# Designing a minibinder for a Devosia anti-sigma factor antagonist

The target is an anti-sigma factor antagonist from Devosia sp.

Target sequence: MDWNVIELDNGITLVELIGRMDVPGALKADPAFAQIAGEATRVIVDLGRLEFLASLGIRTLVTTSKTLRAKDGNLVVLSPQPNVEQVLRSSGIDTIIPIAKDRAEAESSVLA

Starting binder: SIMRRYLESFLNPDPDDAREVIRELKEALAKATSEEEKQRIRDFLVFHKNYLADLIQARRILQ

Modelled complex:
Amino acid sequence: MDWNVIELDNGITLVELIGRMDVPGALKADPAFAQIAGEATRVIVDLGRLEFLASLGIRTLVTTSKTLRAKDGNLVVLSPQPNVEQVLRSSGIDTIIPIAKDRAEAESSVLA
Amino acid sequence: SIMRRYLESFLNPDPDDAREVIRELKEALAKATSEEEKQRIRDFLVFHKNYLADLIQARRILQ
């Protein structure tokens, strides 16, 4: 599992997740998400290249979202593949973390 | 509410707390009266059982 962090011109931090965020993957990514939550305010997590998301990985997204919201920020997920989207929705996490289908929607949602 | 309790479990990653949430979800399922509510609780149960397994695996990795 790998990720890229890209600072956009509009004050948004884009985090691209690649591969499988299984238990080892979530543990590997946790320090990076903690640092992002400490330094950024508006975060888009691009799930378009993420093939699998474990339940532990959803916890990472929830805790990151909560930290950002505490400083008047936001976290939005972008373009999850069907299996990942199903996990996000059936877990109920879509009620607190918006799911966007394209970049324009994600940027509009994270700035709202 | 059961949803708030469910979400709070993520903030403190503890297998014992996850087991307690699963117990509470089973109790809520037994009391649920609509099929929509029952299905939501079943989905939450599937998720939290997987989460418990993940927490146990994470503990083994970190040892």
């Amino acid at each position: 599992m790998d990720w890229n962090v890209i600072e956009l011109d509009n004050g948004i931090t884009l985090v691209e997740l690649i591969g499988r965020m299984d238990v080892p993957g979530a543990l590997k990514a946790d320090p990076a998400f903690a640092q992002i939550a400490g330094e950024a305010t508006r975060v888009i997590v691009d799930l378009g290249r993420l093939e699998f998301l474990a339940s532990l990985g959803i916890r990472t997204l929830v805790t990151t979202s909560k930290t950002l919201r505490a400083k008047d920020g936001n976290l939005v997920v972008l373009s999850p593949q069907p299996n990942v989207e199903q996990v996000l929705r059936s877990s109920g996490i879509d009620t607190i973390i918006p799911i966007a289908k394209d970049r324009a929607e994600a940027e509009s949602s994270v700035l709202a | 509410s059961i949803m708030r309790r469910y979400l709070e479990s993520f903030l403190n990653p503890d297998p014992d707390d996850a087991r307690e949430v699963i117990r509470e979800l089973k109790e809520a399922l037994a009391k649920a009266t609509s099929e929509e509510e029952k299905q939501r609780i079943r989905d939450f149960l599937v998720f939290h059982k997987n989460y418990l397994a993940d927490l146990i695996q994470a503990r083994r990795i970190l040892q």

All structures and binding outcomes here come from computation, not measurement.

## Design 1: Y6F + F10L + Y51M

In the starting binder, the first incumbent, Y6 hydrogen-bonds to the backbone of target S91. F10 touches target R59, V62 and I93, and Y51 touches target S55, L56 and R59.

The combination is predicted to be damaging. F6 lacks the bonding hydroxyl, L10 keeps only V62, and M51 loses R59. The smaller side chains probably cover this surface less well.

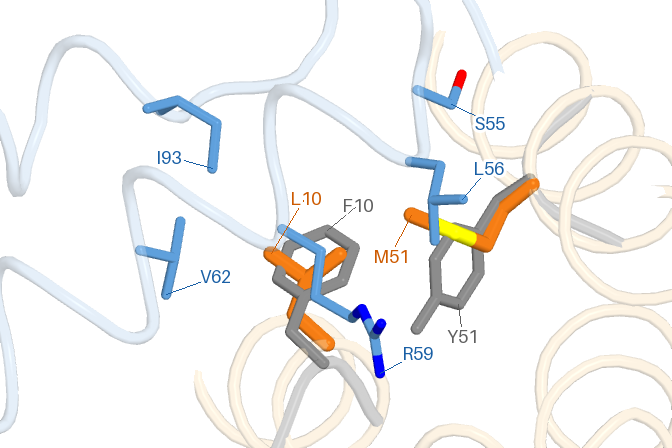
F10L + Y51M near target S55, L56, R59, V62 and I93, with old side chains gray, new ones orange and target residues blue. In every panel, a dashed line is a polar contact in that particular model; the text follows the consensus of the predictions, so the two can differ.

## Design 2: F44L + Q57W

Binder F44 rests on target S91 and G92, and Q57 on target V23.

This is expected to be a much weaker binder. L44 only grazes the target, while W57 adds target P24. Lost aromatic contact or an awkwardly bulky tryptophan could be responsible.

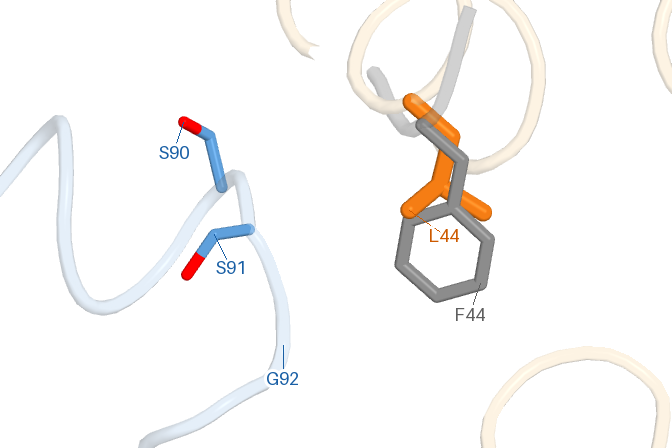
F44L beside target S90, S91 and G92.

## Design 3: Y6H + L55P + A58V

Binder Y6 bonds to target S91, L55 grazes target L56, and A58 meets target L27.

The predicted effect is strongly negative, and no reliable complex emerges. Proline may disrupt the binder's third helix, though the other changes could contribute.

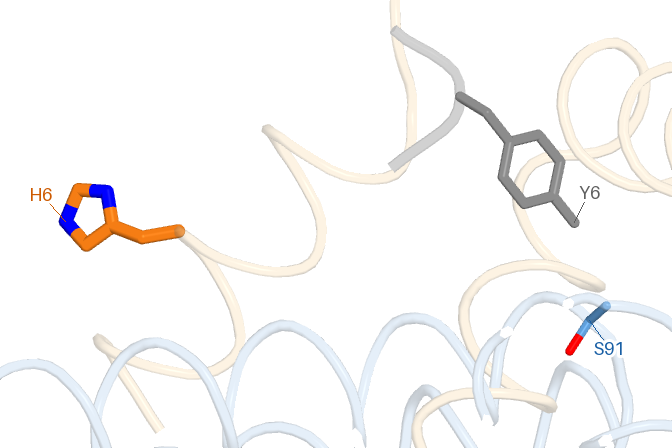
Y6H near target S91, overlaid on the incumbent's pose.

## Design 4: R4E + F44L + Q57E

Binder R4 has no lasting target contact, F44 touches target S91 and G92, and Q57 touches target V23.

These changes are predicted to be tolerated. E57 keeps V23, L44 again makes little contact, and binder Y6 leaves S91. Since F44L can be accommodated, tryptophan becomes the likelier culprit in design 2. The incumbent stays.

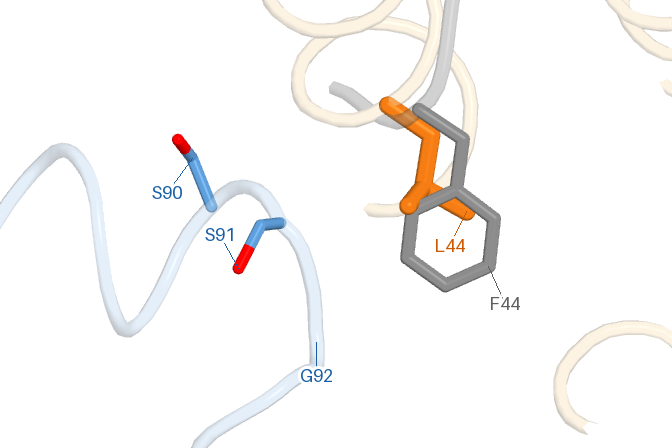
F44L next to target S90, S91 and G92.

## Design 5: F47A + D54R

Binder F47 lies against target S55, I58 and S91. D54 touches target V23 and L56 and hydrogen-bonds to the backbone of S55 and L56.

The pair is predicted to be very harmful, leaving the binder's placement uncertain. Alanine removes a large hydrophobic surface, and arginine cannot replace a carboxylate as an acceptor for backbone amides. Either could explain it.

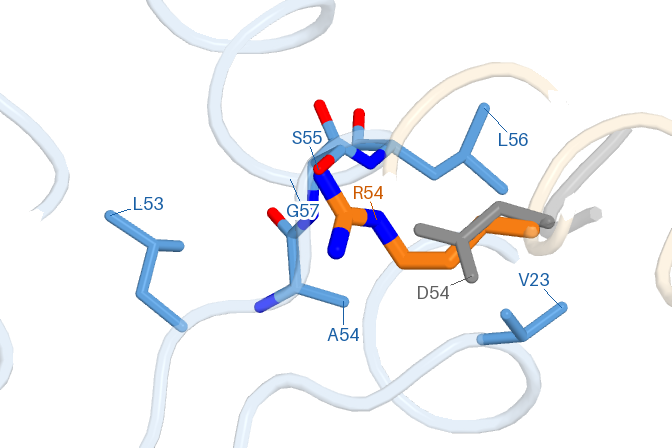
D54R overlaid on the incumbent's pose, near target V23 and L53 through G57.

## Design 6: F10Y + A58E

Binder F10 contacts target R59, V62 and I93, while A58 touches target L27.

Predicted binding is essentially unchanged, so neither change is kept. Y10 hydrogen-bonds to the backbone of target S91, and E58 forms a salt bridge with target R59. Binder Y6 loses its S91 bond and position 10 leaves R59, so gains and losses may cancel.

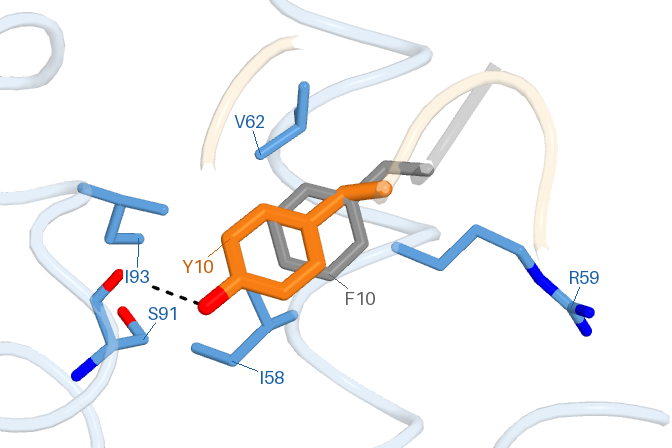
F10Y among target I58, R59, V62, S91 and I93.

## Design 7: L11M + D54P

Binder L11 touches target K66, and D54 bonds to the backbone of target S55 and L56.

This is a far poorer predicted binder, with no dependable pose. Proline both removes the carboxylate and strains a helix, making it more suspect than the conservative methionine.

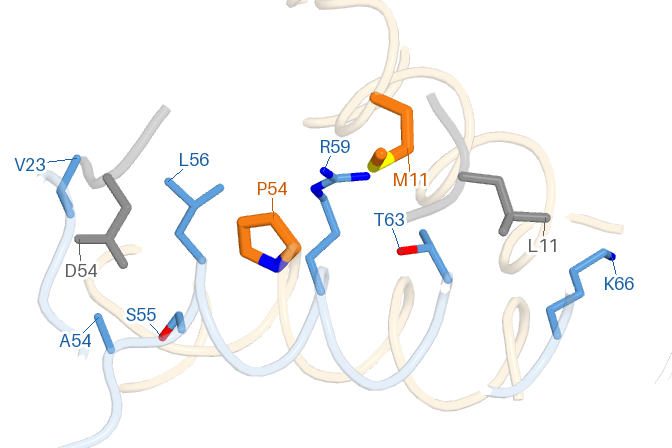
D54P + L11M overlaid on the incumbent's pose, near target V23, S55, L56 and K66.

## Design 8: P13R + N50Y + Q57L

Binder P13 sits against target R59, N50 brushes target S55, and Q57 meets target V23.

The set is predicted to be severely damaging. No convincing complex forms, so the cause is unclear, although arginine might repel R59 and tyrosine might crowd S55.

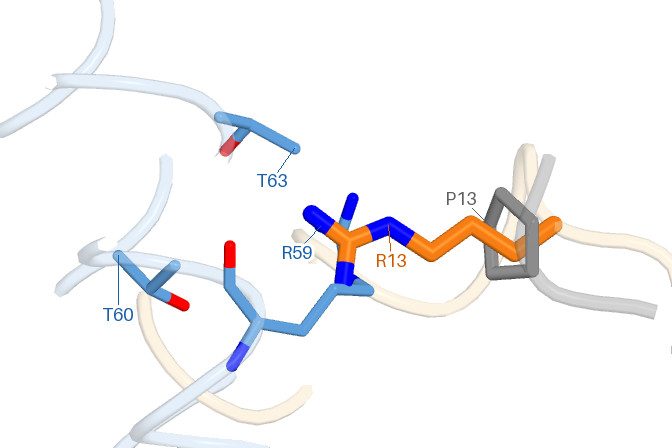
P13R overlaid on the incumbent's pose, near target R59, T60 and T63.

## Design 9: M3K + R40M + Q57E

Binder M3 grazes target G92 and T95, R40 has no persistent target contact, and Q57 touches target V23.

This design is expected to be a stronger binder and becomes the incumbent. K3 settles against T95, E57 retains V23, and M40 stays off the interface. Binder L7 gains target G92 and I93, and F10 gains target I58. Better seating of the first helix may explain the gain, but no single change can be credited.

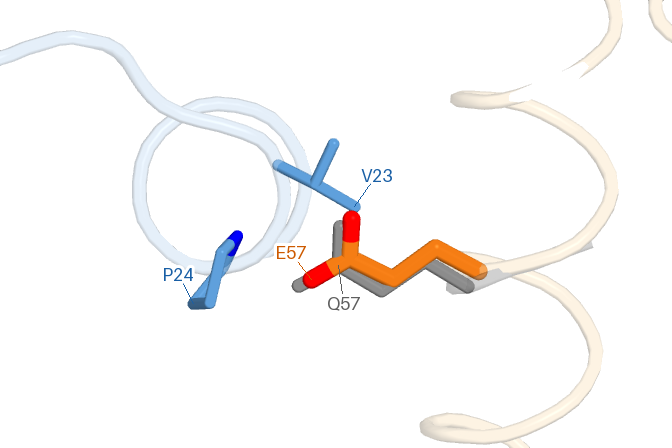
Q57E beside target V23 and P24.

## Design 10: D16A + D43N + H48E

Binder D16 and H48 make no steady target contact, and D43 brushes target S90.

The predicted effect is negative. N43 now rests on S90, but the first helix loses design 9's new contacts with target T95, I93 and I58. That rearrangement may outweigh the local gain.

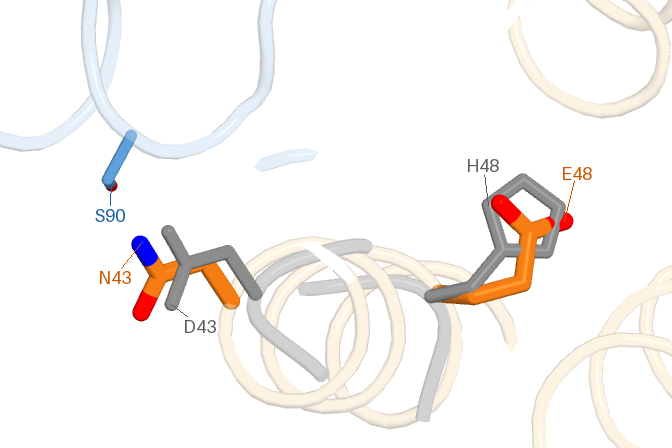
D43N + H48E, with target S90.

## Design 11: D17Y + H48E

Neither binder D17 nor H48 consistently touches the target.

The pair is predicted to be advantageous and joins the incumbent. Both new residues remain off the interface, yet the backbones of binder F10 and L11 now hydrogen-bond to target R59. The effect is probably indirect, perhaps through the shape of the nearby loop. H48E also appeared in design 10, so it does not guarantee a gain.

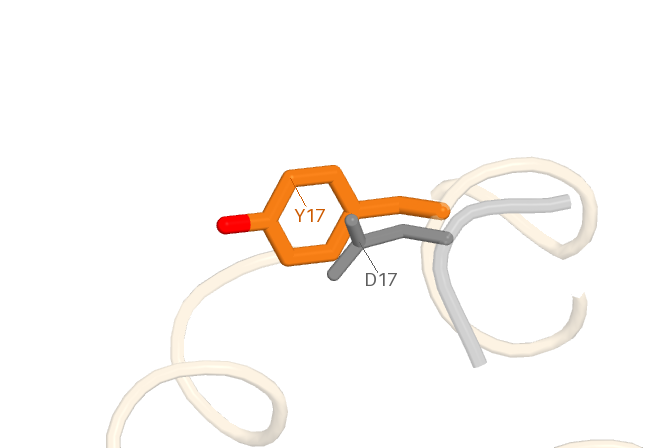
D17Y, with no target residue close enough to show.

## Design 12: F47I + D54E + R60E

Binder F47 covers target I58, V87, S90 and S91. D54 bonds to the backbone of target S55 and L56, while R60 has no regular partner on the target.

The changes are predicted to be harmless, without displacing the incumbent. Of those packing partners I47 keeps only S91, but E54 preserves both hydrogen bonds. Retaining the carboxylate may matter more than retaining the ring.

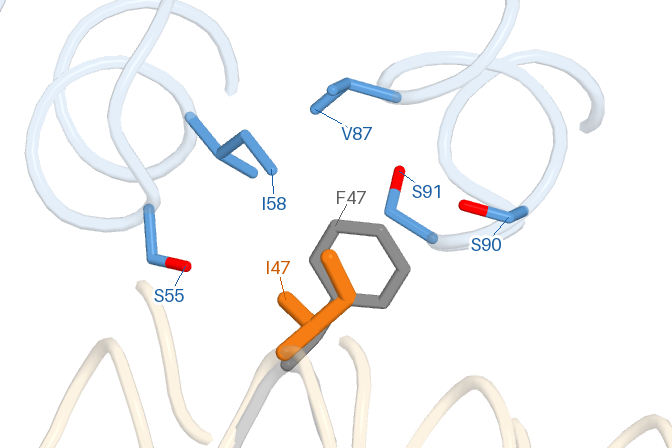
F47I near target S55, I58, V87, S90 and S91.

## Design 13: L7F + D54S + I61K

Binder L7 touches target I93, D54 bonds to target S55 and L56, and I61 lies on target P24 and L27.

A much weaker binder is expected, and its position cannot be assigned reliably. Serine is short and uncharged, lysine brings charge to a hydrophobic patch, and phenylalanine adds bulk. Any could contribute.

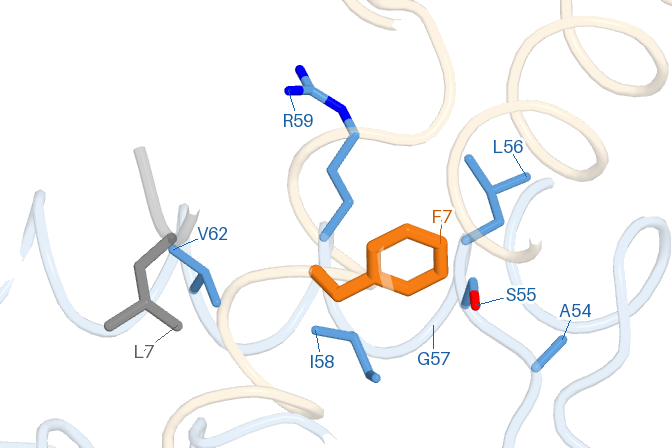
L7F overlaid on the incumbent's pose, with target A54 through R59 and V62.

## Design 14: Y6T + F47T + D54N

Binder Y6 bonds to target S91, F47 covers target I58 and V87 among others, and D54 bonds to target S55 and L56.

The predicted effect is sharply negative. The hydrogen bonds survive, but T6 stops packing against S91 and T47 loses I58 and V87. Hydrogen bonds alone seem insufficient when hydrophobic bulk and the charge at position 54 disappear together.

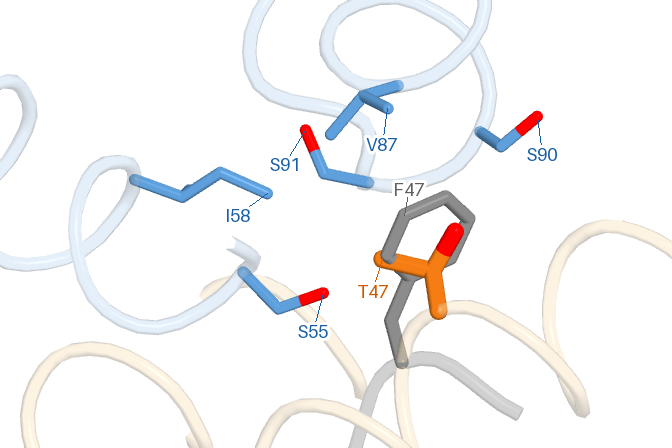
F47T near target S55, I58, V87, S90 and S91.

## Design 15: Y6Q + A58Q

Binder Y6 rests on and bonds to target S91, and A58 touches target L27.

Together these are predicted to be highly harmful. Q58 adds target L56, but Q6 hardly reaches S91, and binder F10 and L11 lose contacts with target R59. Since glutamate at 58 was accommodated, losing the tyrosine is the likelier cause.

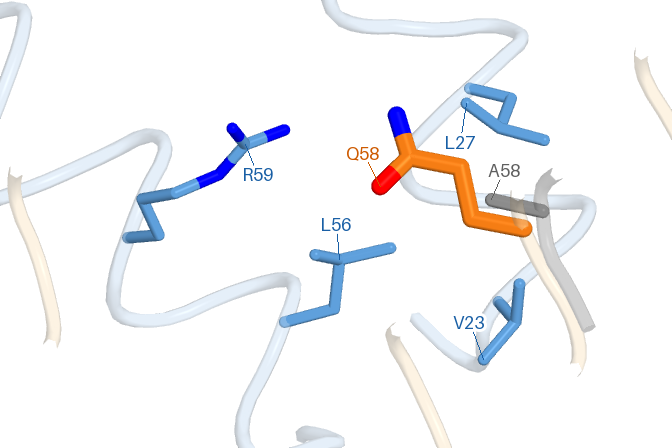
A58Q among target V23, L27, L56 and R59.

## Design 16: P13R + F44I + N50L

Binder P13 contacts target R59, F44 contacts target S91, and N50 skims target S55.

The result is a much poorer predicted binder. I44 and L50 make only glancing contact. R13 puts positive charge beside R59, which loses its hydrogen bonds to binder F10 and L11. Repulsion would fit design 8 too, although P13R never appears alone.

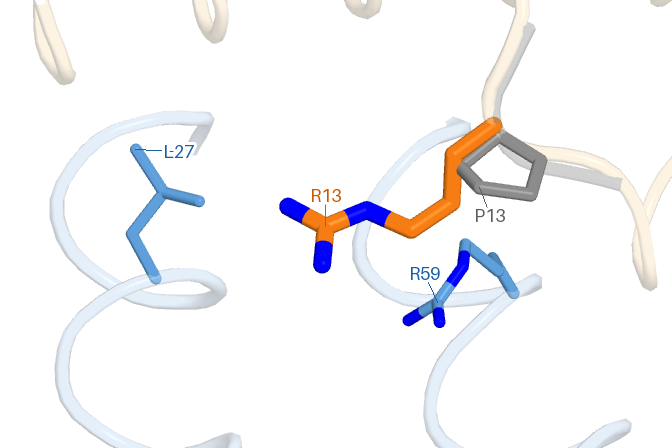
P13R with target L27 and R59.

## Design 17: L7I + L55I + L62I

Binder L7 touches target I93, L55 grazes target L56, and L62 touches target L27.

These changes are predicted to be very damaging. I7 shifts to target I96, and the bonds from binder F10 and L11 to target R59 vanish, while I55 and I62 keep their partners. Isoleucine branches closer to the backbone than leucine, which may disturb helix packing.

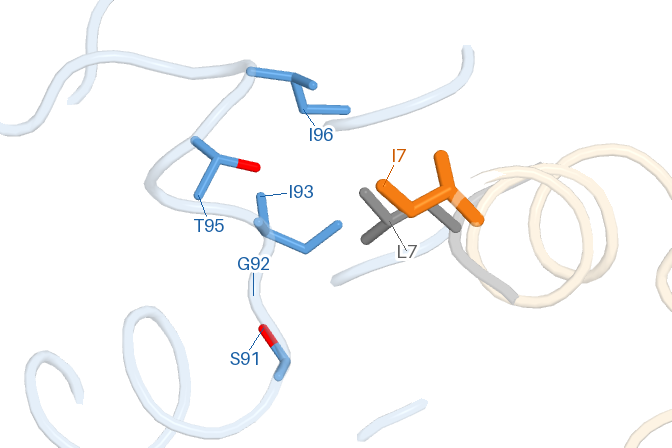
L7I near target S91, G92, I93, T95 and I96.

## Design 18: F47W + N50S + I61L

Binder F47 spans target I58, V87, S90 and S91, N50 brushes target S55, and I61 covers target P24 and L27.

The set is predicted to be tolerated, and the incumbent stands. W47 keeps broad contact and hydrogen-bonds to S90, S50 bonds to S55, and L61 keeps both partners. The hydrophobic coverage persists, while the new bonds may merely replace bonds to water.

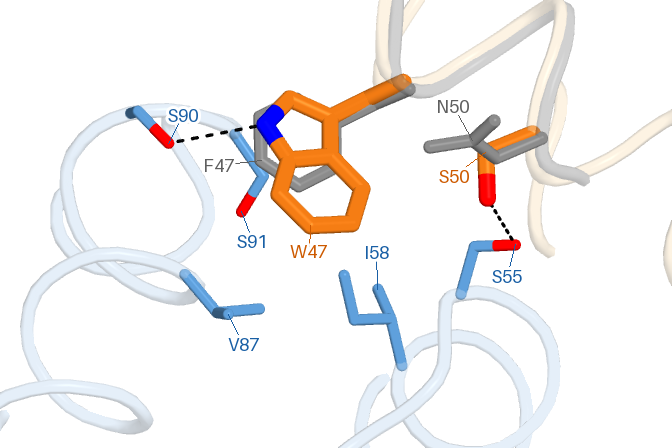
F47W + N50S near target S55, I58, V87, S90 and S91.

## What the target wants

The best is design 11, carrying M3K + D17Y + R40M + H48E + Q57E. It has a confidently modelled interface and is a far better predicted binder than the start.

Final binder: SIKRRYLESFLNPDPDYAREVIRELKEALAKATSEEEKQMIRDFLVFEKNYLADLIEARRILQ

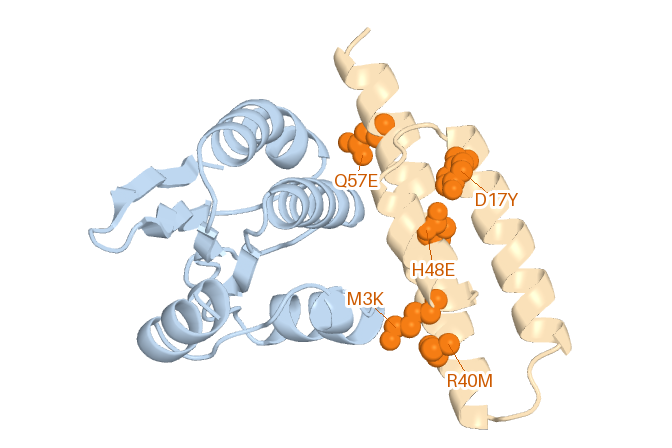
The final complex, target pale blue and binder pale orange, with changed side chains as orange spheres.

The predictions favor a carboxylate at binder position 54, facing the backbone of target S55 and L56. They favor tyrosine at 6 against target S91, an aromatic ring at 10 near target I58 and V62, and a substantial hydrophobic residue at 47. Binder L7, L11 and Y51 extend this surface, and hydrophobic residues at 61 and 62 cover target L27, with 61 also reaching P24.

Target R59 appears best served by backbone contacts from binder 10 and 11, with proline at 13. Both predicted gains leave the central side chains intact and alter peripheral ones.

The predictions disfavor positive charge beside target R59, proline within the binder's third helix, tryptophan at 57, small residues at 47 and multiple leucine-to-isoleucine swaps. Because changes always come in groups, these single-position preferences remain inferences.